The target was the DUF7793 domain-containing protein from Flavobacterium.

Target sequence: MIMIENDNYKLWIDNGLLFSVFKKPTNMTLEDAKSAIELRHSISNNQRQYWCMDLRNLKDTSDEAKKYIDENGEEFLHACAMIVNSHLMKFMVKGFNRMKNRKIPIEIFSSETDAVNWLNKMKERKD

Starting minibinder sequence: MKEVRIRPYPPSGDEPAVIIIPPEEDPDPLSPRASRRYRRLLRRAMRIARRIERAFERAARAQ

The predicted pose of the binder on its target:
């Protein structure tokens, strides 16, 4: 299996799920958003992924980064589970989802275990 | 763009095979030219990484 990482972010595929985590507290810039999306597309190898996105170290996202993610963030995905650990982050992520017509299922969780279980159920439905 | 490292997963202390993509030197790392170069480097690096990972898997099965 393969892991791709930079100084604040890493992605890997394990048991047919895509995982990503912020390695340290991060305020995401536009450059960070572009890099993260390029790394995810690269590891996906033109295949749609079930993505377990750990956002617990994400402290803030710039408006430019939010816009870029809105426009480019849903390619090569079957579903996305977001892991959050703060009330403000949950509110921010929830508001983001409500502002846009989503092409794929997206759900919010407070634990990796629940996120993985949901993604595996989504994967079984597609099979 | 920042330095990128590609390695085996799960990580092993004895597996030194790390592919490094150097940080972007372009003054505007968000430009279309810099983005295209970054994507090309990523694609090439990923092809190499997948070849190495398959070789490791073959060696592990032979044990």
């Amino acid at each position: 299996m393969i892991m791709i990482e930079n100084d604040n972010y890493k992605l890997w595929i394990d048991n047919g799920l895509l995982f990503s985590v912020f390695k340290k507290p991060t305020n995401m810039t536009l450059e960070d958003a572009k890099s993260a999306i390029e790394l995810r597309h690269s590891i996906s190898n033109n295949q749609r992924q079930y993505w377990c996105m750990d956002l617990r170290n994400l402290k803030d996202t710039s408006d430019e980064a939010k816009k870029y993610i809105d426009e480019n963030g849903e390619e090569f995905l079957h579903a996305c589970a977001m892991i959050v650990n703060s009330h403000l982050m949950k509110f921010m992520v929830k508001g983001f989802n409500r502002m846009k017509n989503r092409k794929i299922p997206i759900e919010i969780f407070s634990s990796e275990t629940d996120a993985v279980n949901w993604l595996n159920k989504m994967k079984e439905r597609k099979d | 763009m920042k330095e990128v490292r590609i390695r085996p997963y799960p990580p092993s202390g004895d597996e030194p095979a790390v592919i490094i993509i150097p940080p972007e030197e372009d003054p505007d790392p968000l430009s279309p030219r810099a983005s295209r170069r970054y994507r090309r480097l990523l694609r090439r690096a990923m092809r190499i990484a997948r070849r190495i990972e398959r070789a490791f898997e073959r060696a592990a099965r032979a044990q």

All structures and outcomes here were computed, and none was tested experimentally.

The first variant carried Pro29Gly, in a binder loop where proline had rested against target Glu31. Upon this mutation, the complex was predicted to form far less readily. No reliable binding pose emerged, perhaps because glycine both removed the contact and loosened the loop.

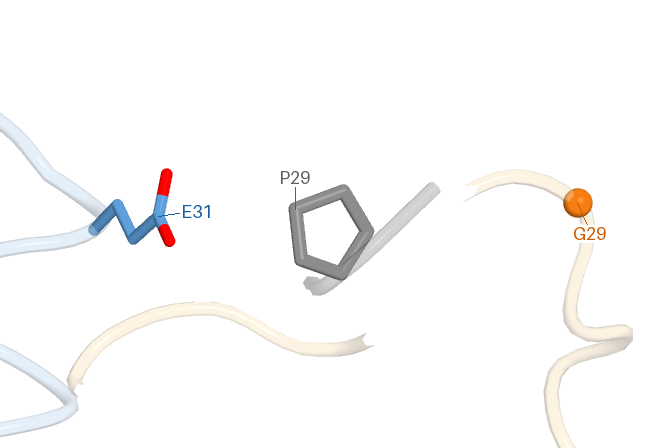
Pro29Gly overlaid on the template pose, with the old side chain in gray, the new residue in orange and target Glu31 in blue. These views use one predicted model apiece and draw its polar contacts as dashes; only those that persist from model to model count as bonds in the text.

Leu30Ser altered the neighboring binder residue, which had packed against target Leu30, Glu31 and Lys34 and made a backbone hydrogen bond to that lysine. For this variant, the predicted strength of binding shrank. Serine only grazed target Lys34, suggesting that the loop needed a larger, nonpolar side chain to reach the target helix.

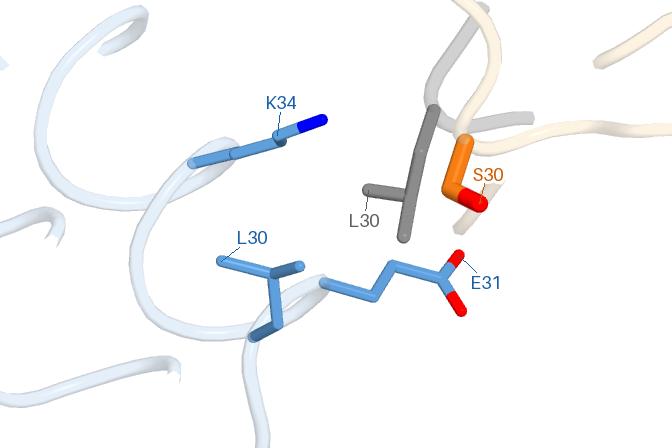
Leu30Ser beside target Leu30, Glu31 and Lys34.

Tyr9Asn lay in the binder strand, where tyrosine had paired backbones with target Met1, touched Ile2, Met3, Trp12 and Asp14, and hydrogen-bonded to Trp12. The thing to know about this mutation was that it weakened the modelled interaction. The binder could not be placed with confidence, possibly because asparagine lacked the ring's broad packing surface.

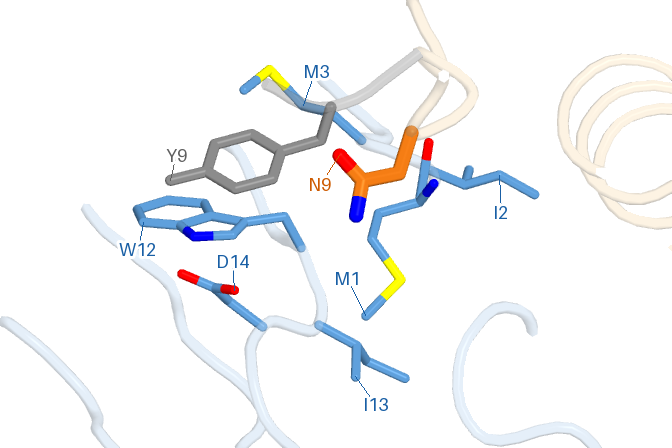
Tyr9Asn overlaid on the template pose, near target Met1 to Met3 and Trp12 to Asp14.

Arg5Pro replaced a strand residue whose backbone had hydrogen-bonded to that of target Glu5. Swapped into the template, still the starting design, it severely impaired predicted binding. The pose became uncertain. Proline has no amide hydrogen and restricts backbone angles, which probably disturbed strand pairing.

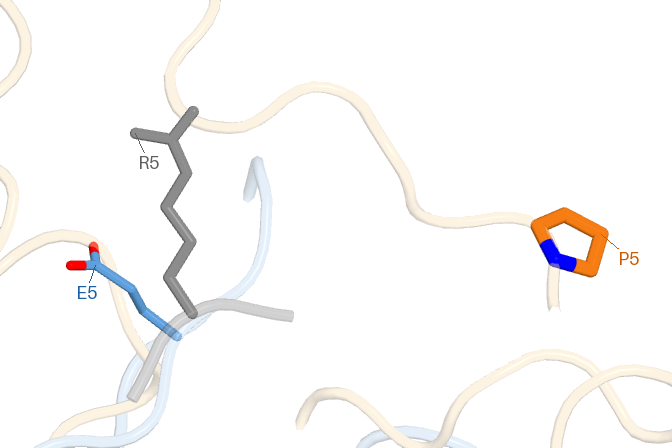
Arg5Pro overlaid on the template pose, beside target Glu5.

Met1Asn changed the binder's first residue, which had lain against target Lys34 and Ser35 and made a backbone hydrogen bond to Glu31. Upon this mutation, the modelled complex formed less readily. Asparagine merely brushed target Asp7, so methionine had probably helped hold the terminus against the target helix.

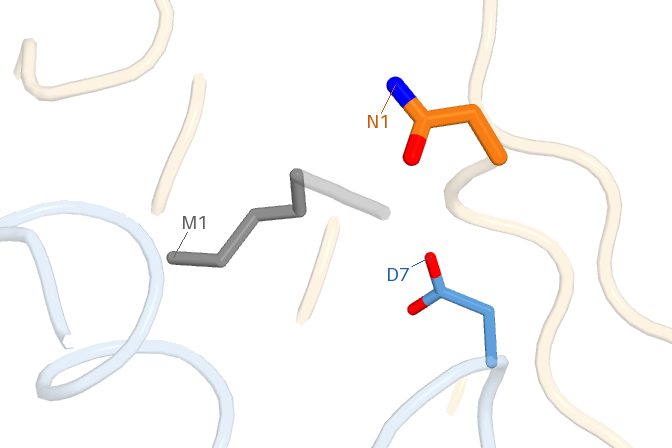
Met1Asn near target Asp7, with the template overlaid on the new pose.

Arg7Glu reversed a charge on the binder strand, where arginine had formed a salt bridge with target Glu5 and both packed and paired backbones with Met3. For this variant, the computed strength of binding fell. No dependable pose was found, plausibly because repulsion from target Glu5 had replaced attraction.

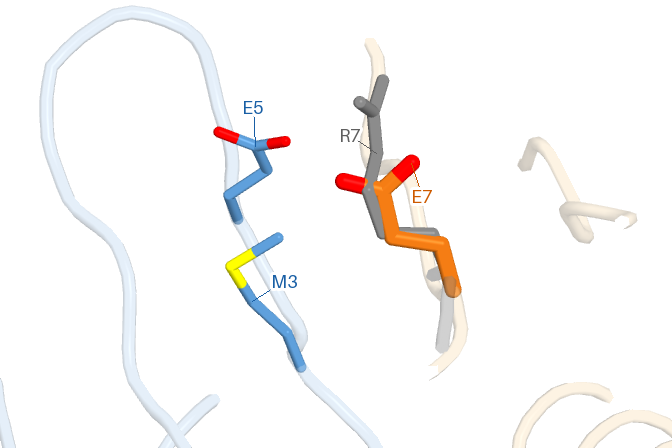
Arg7Glu beside target Met3 and Glu5.

Glu53Tyr lay in the binder helix, where glutamate had touched target Met1 and hydrogen-bonded to its backbone. The point to note was that it left the predicted interaction about the same. Tyrosine settled against target Ile2, perhaps offsetting the lost hydrogen bond with nonpolar contact. The template kept glutamate.

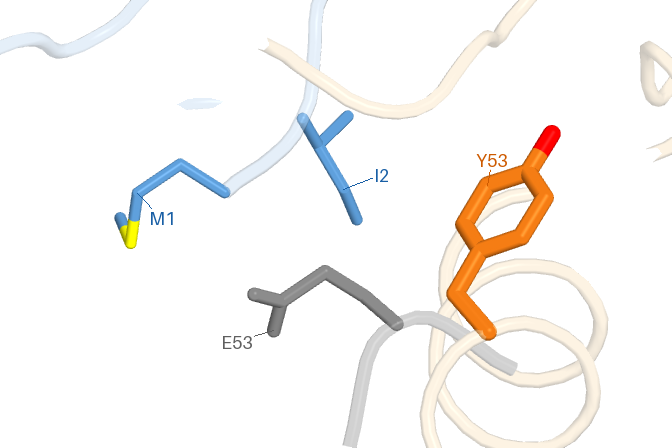
Glu53Tyr beside target Met1 and Ile2.

Met46Ser shortened a binder helix residue that had packed against Ile2 and Ile4 of the target strand. Introduced into the template, it greatly impaired modelled binding. The binder had no well-defined placement, and a small polar serine was presumably unable to cover the isoleucines.

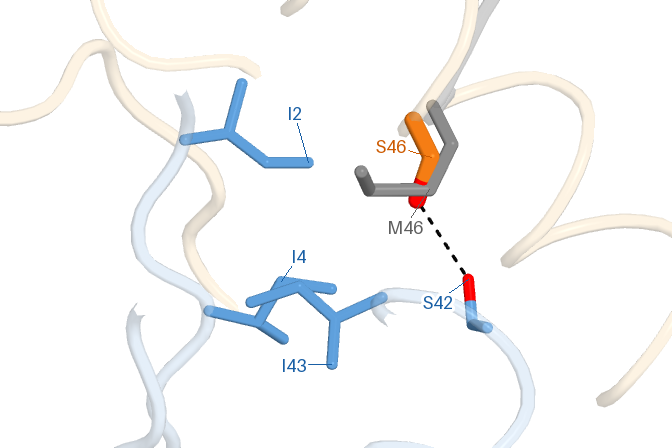
Met46Ser among target Ile2, Ile4, Ser42 and Ile43.

Ser35Leu replaced a binder helix residue that had hydrogen-bonded to target Lys34. Upon this mutation, the complex was predicted to form more readily. Leucine lay against target Glu38, while binder Tyr38 gained packing with target Ser35, and binder Met46 with target Ser42 and Ile43. A closer fit between the helices apparently outweighed the lost hydrogen bond. This variant became the template.

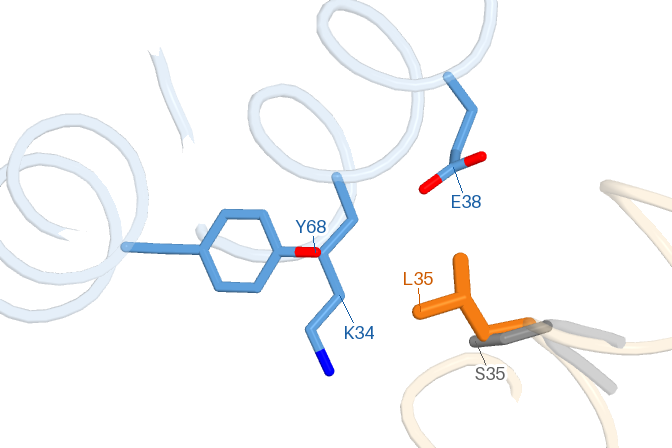
Ser35Leu near target Lys34, Glu38 and Tyr68.

Glu53Arg replaced the glutamate that, in this template, hydrogen-bonded to the backbone of target Met1 and touched Met1 and Ile2. For this variant, the expected strength of binding dropped sharply. No trustworthy pose remained. Since tyrosine had been tolerated, the likelier cause was the added positive charge near the target's amino terminus, rather than loss of the acid.

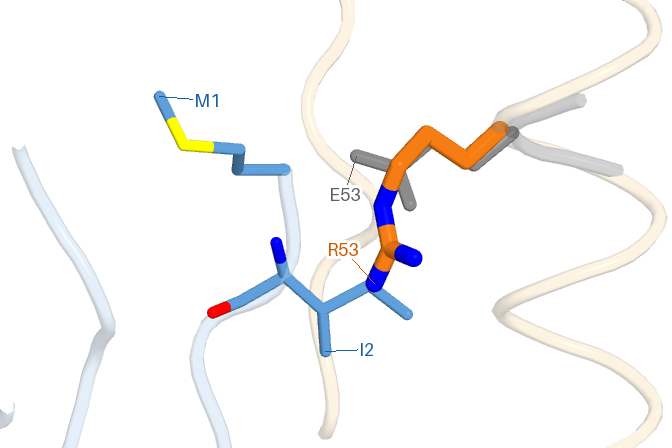
Glu53Arg overlaid on the template pose, beside target Met1 and Ile2.

Ile48Arg changed a binder helix position with no lasting target contact. The thing to know about it was that it strengthened the predicted interaction. Arginine made no steady contact either. Elsewhere, target Ile4 gained contact with binder Met46 and lost it with binder Val4, and binder Tyr9 lost its hydrogen bond to target Trp12. These shifts did not clearly explain the gain. The mutation was carried forward.

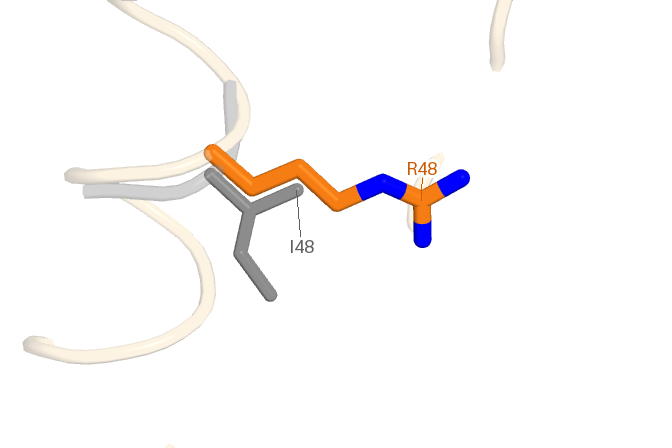
Ile48Arg, with no target residue close enough to be shown.

Pro8Val replaced a strand proline that had only skimmed target Met1 and Ile2. Swapped into the template, it boosted computed binding. Valine packed against target Ile2, although binder Pro29 no longer rested on target Glu31, nor binder Glu53 on target Met1. A beta-branched, nonpolar residue probably suited both the strand and the facing isoleucine. This variant became the template.

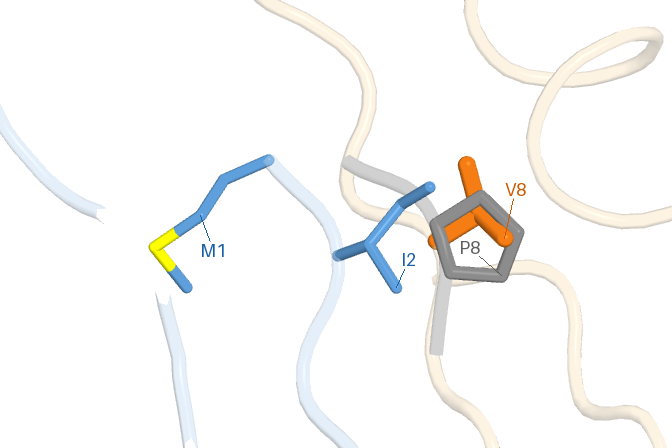
Pro8Val beside target Met1 and Ile2.

Val4Lys introduced a charge where valine on the binder strand had contacted target Leu39. Upon this mutation, the modelled complex formed far less readily. Lysine scarcely reached target Glu31, and binder Met1 lost its hold on the target helix. Binder Ile6 now met target Leu39, binder Arg7 paired with target Glu5, and binder Val8 met target Ile4. The strand seemed to have slipped in register, possibly to avoid burying the charge.

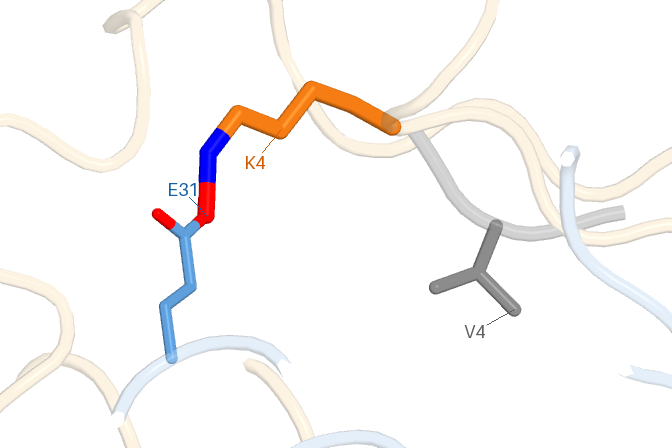
Val4Lys near target Glu31, with the template overlaid on the new pose.

Arg5Pro was then made in the updated template, where arginine still paired backbones with target Glu5. For this variant, the predicted strength of binding shrank greatly. Proline touched Glu5 and kept a backbone hydrogen bond to it, presumably through its own carbonyl, while binder Lys2 lost its salt bridge to target Asp32. As before, the missing amide hydrogen probably left the pairing incomplete.

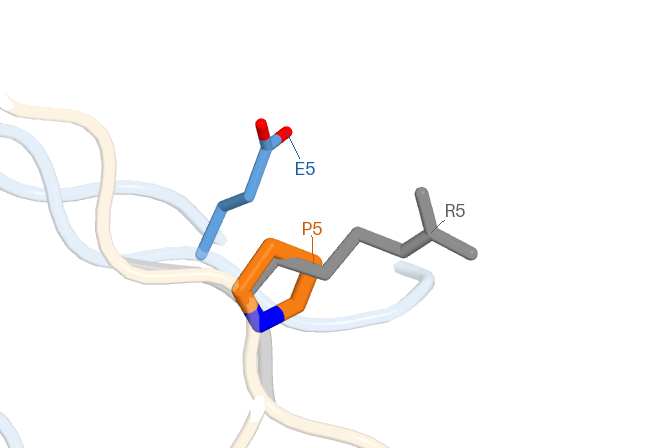
Arg5Pro beside target Glu5.

Arg39Lys exchanged basic residues in the binder helix, where arginine had packed against target Glu38 and formed a salt bridge with it. The point to note was that the modelled interaction was essentially unchanged. Lysine preserved both contacts, suggesting that either positive side chain could serve. The template kept arginine.

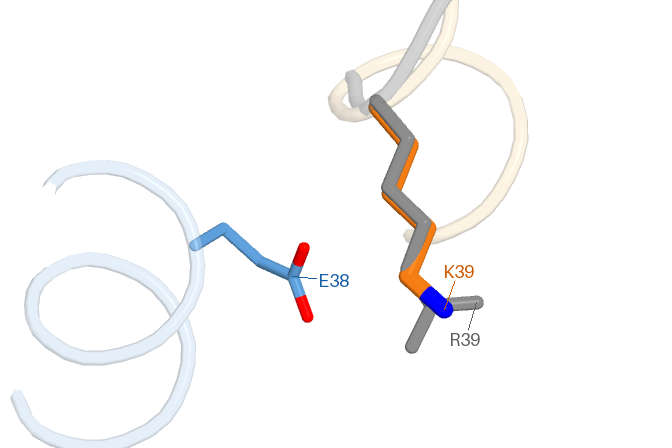
Arg39Lys beside target Glu38.

Glu3His altered a binder loop residue in marginal contact with target Glu5 and Asn6. Placed in the template, it impaired predicted binding. Histidine only brushed those residues and target Asp7, but binder Lys2 lost its salt bridge to Asp7, and binder Met1 its packing on target Lys34. The cost may therefore have come from disturbing its neighbors.

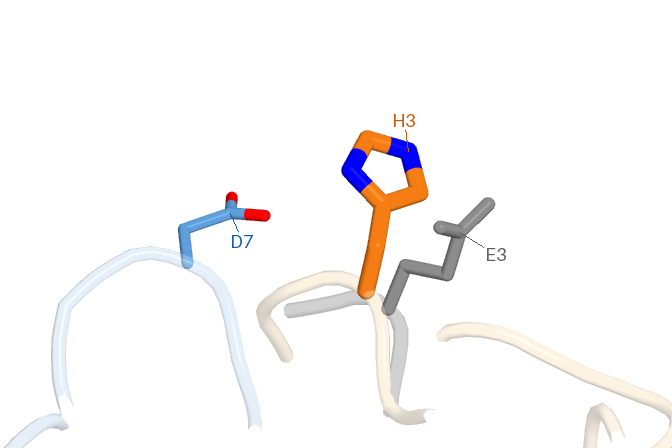
Glu3His near target Asp7.

The best design combined Pro8Val, Ser35Leu and Ile48Arg. It ranked far above the starting design in predicted binding, and its interface was modelled with confidence.

Final sequence: MKEVRIRVYPPSGDEPAVIIIPPEEDPDPLSPRALRRYRRLLRRAMRRARRIERAFERAARAQ

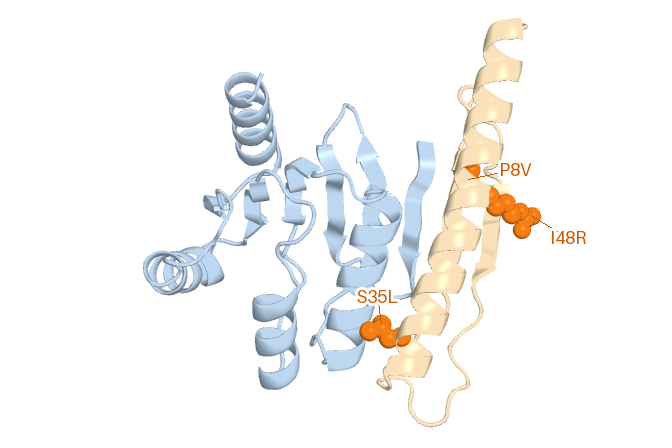
The final complex, with the target in pale blue, the binder in pale orange and the mutated side chains as orange spheres.

Overall, the predictions favored a binder strand that paired through positions 5, 7 and 9 with target Glu5, Met3 and Met1, supported by a helix lying against the target's own. Nonpolar binder residues carried much of the packing: Val4 on target Leu39, Ile6 and Val8 on target Ile4 and Ile2, and Met46 across both isoleucines. Binder Met1, Leu30, Leu35, Tyr38 and Leu42 covered the target helix. Positive side chains at binder positions 2, 7 and 39 complemented target Asp7 and Asp32, Glu5, and Glu38, respectively, and arginine was preferred to isoleucine at position 48 despite making no steady contact.

In the binder, the predictions disfavored proline at strand positions 5 and 8, glycine at 29, histidine at 3, and smaller polar residues at 1, 9, 30 and 46. They also argued against misplaced charges, namely lysine at 4, glutamate at 7 and arginine at 53.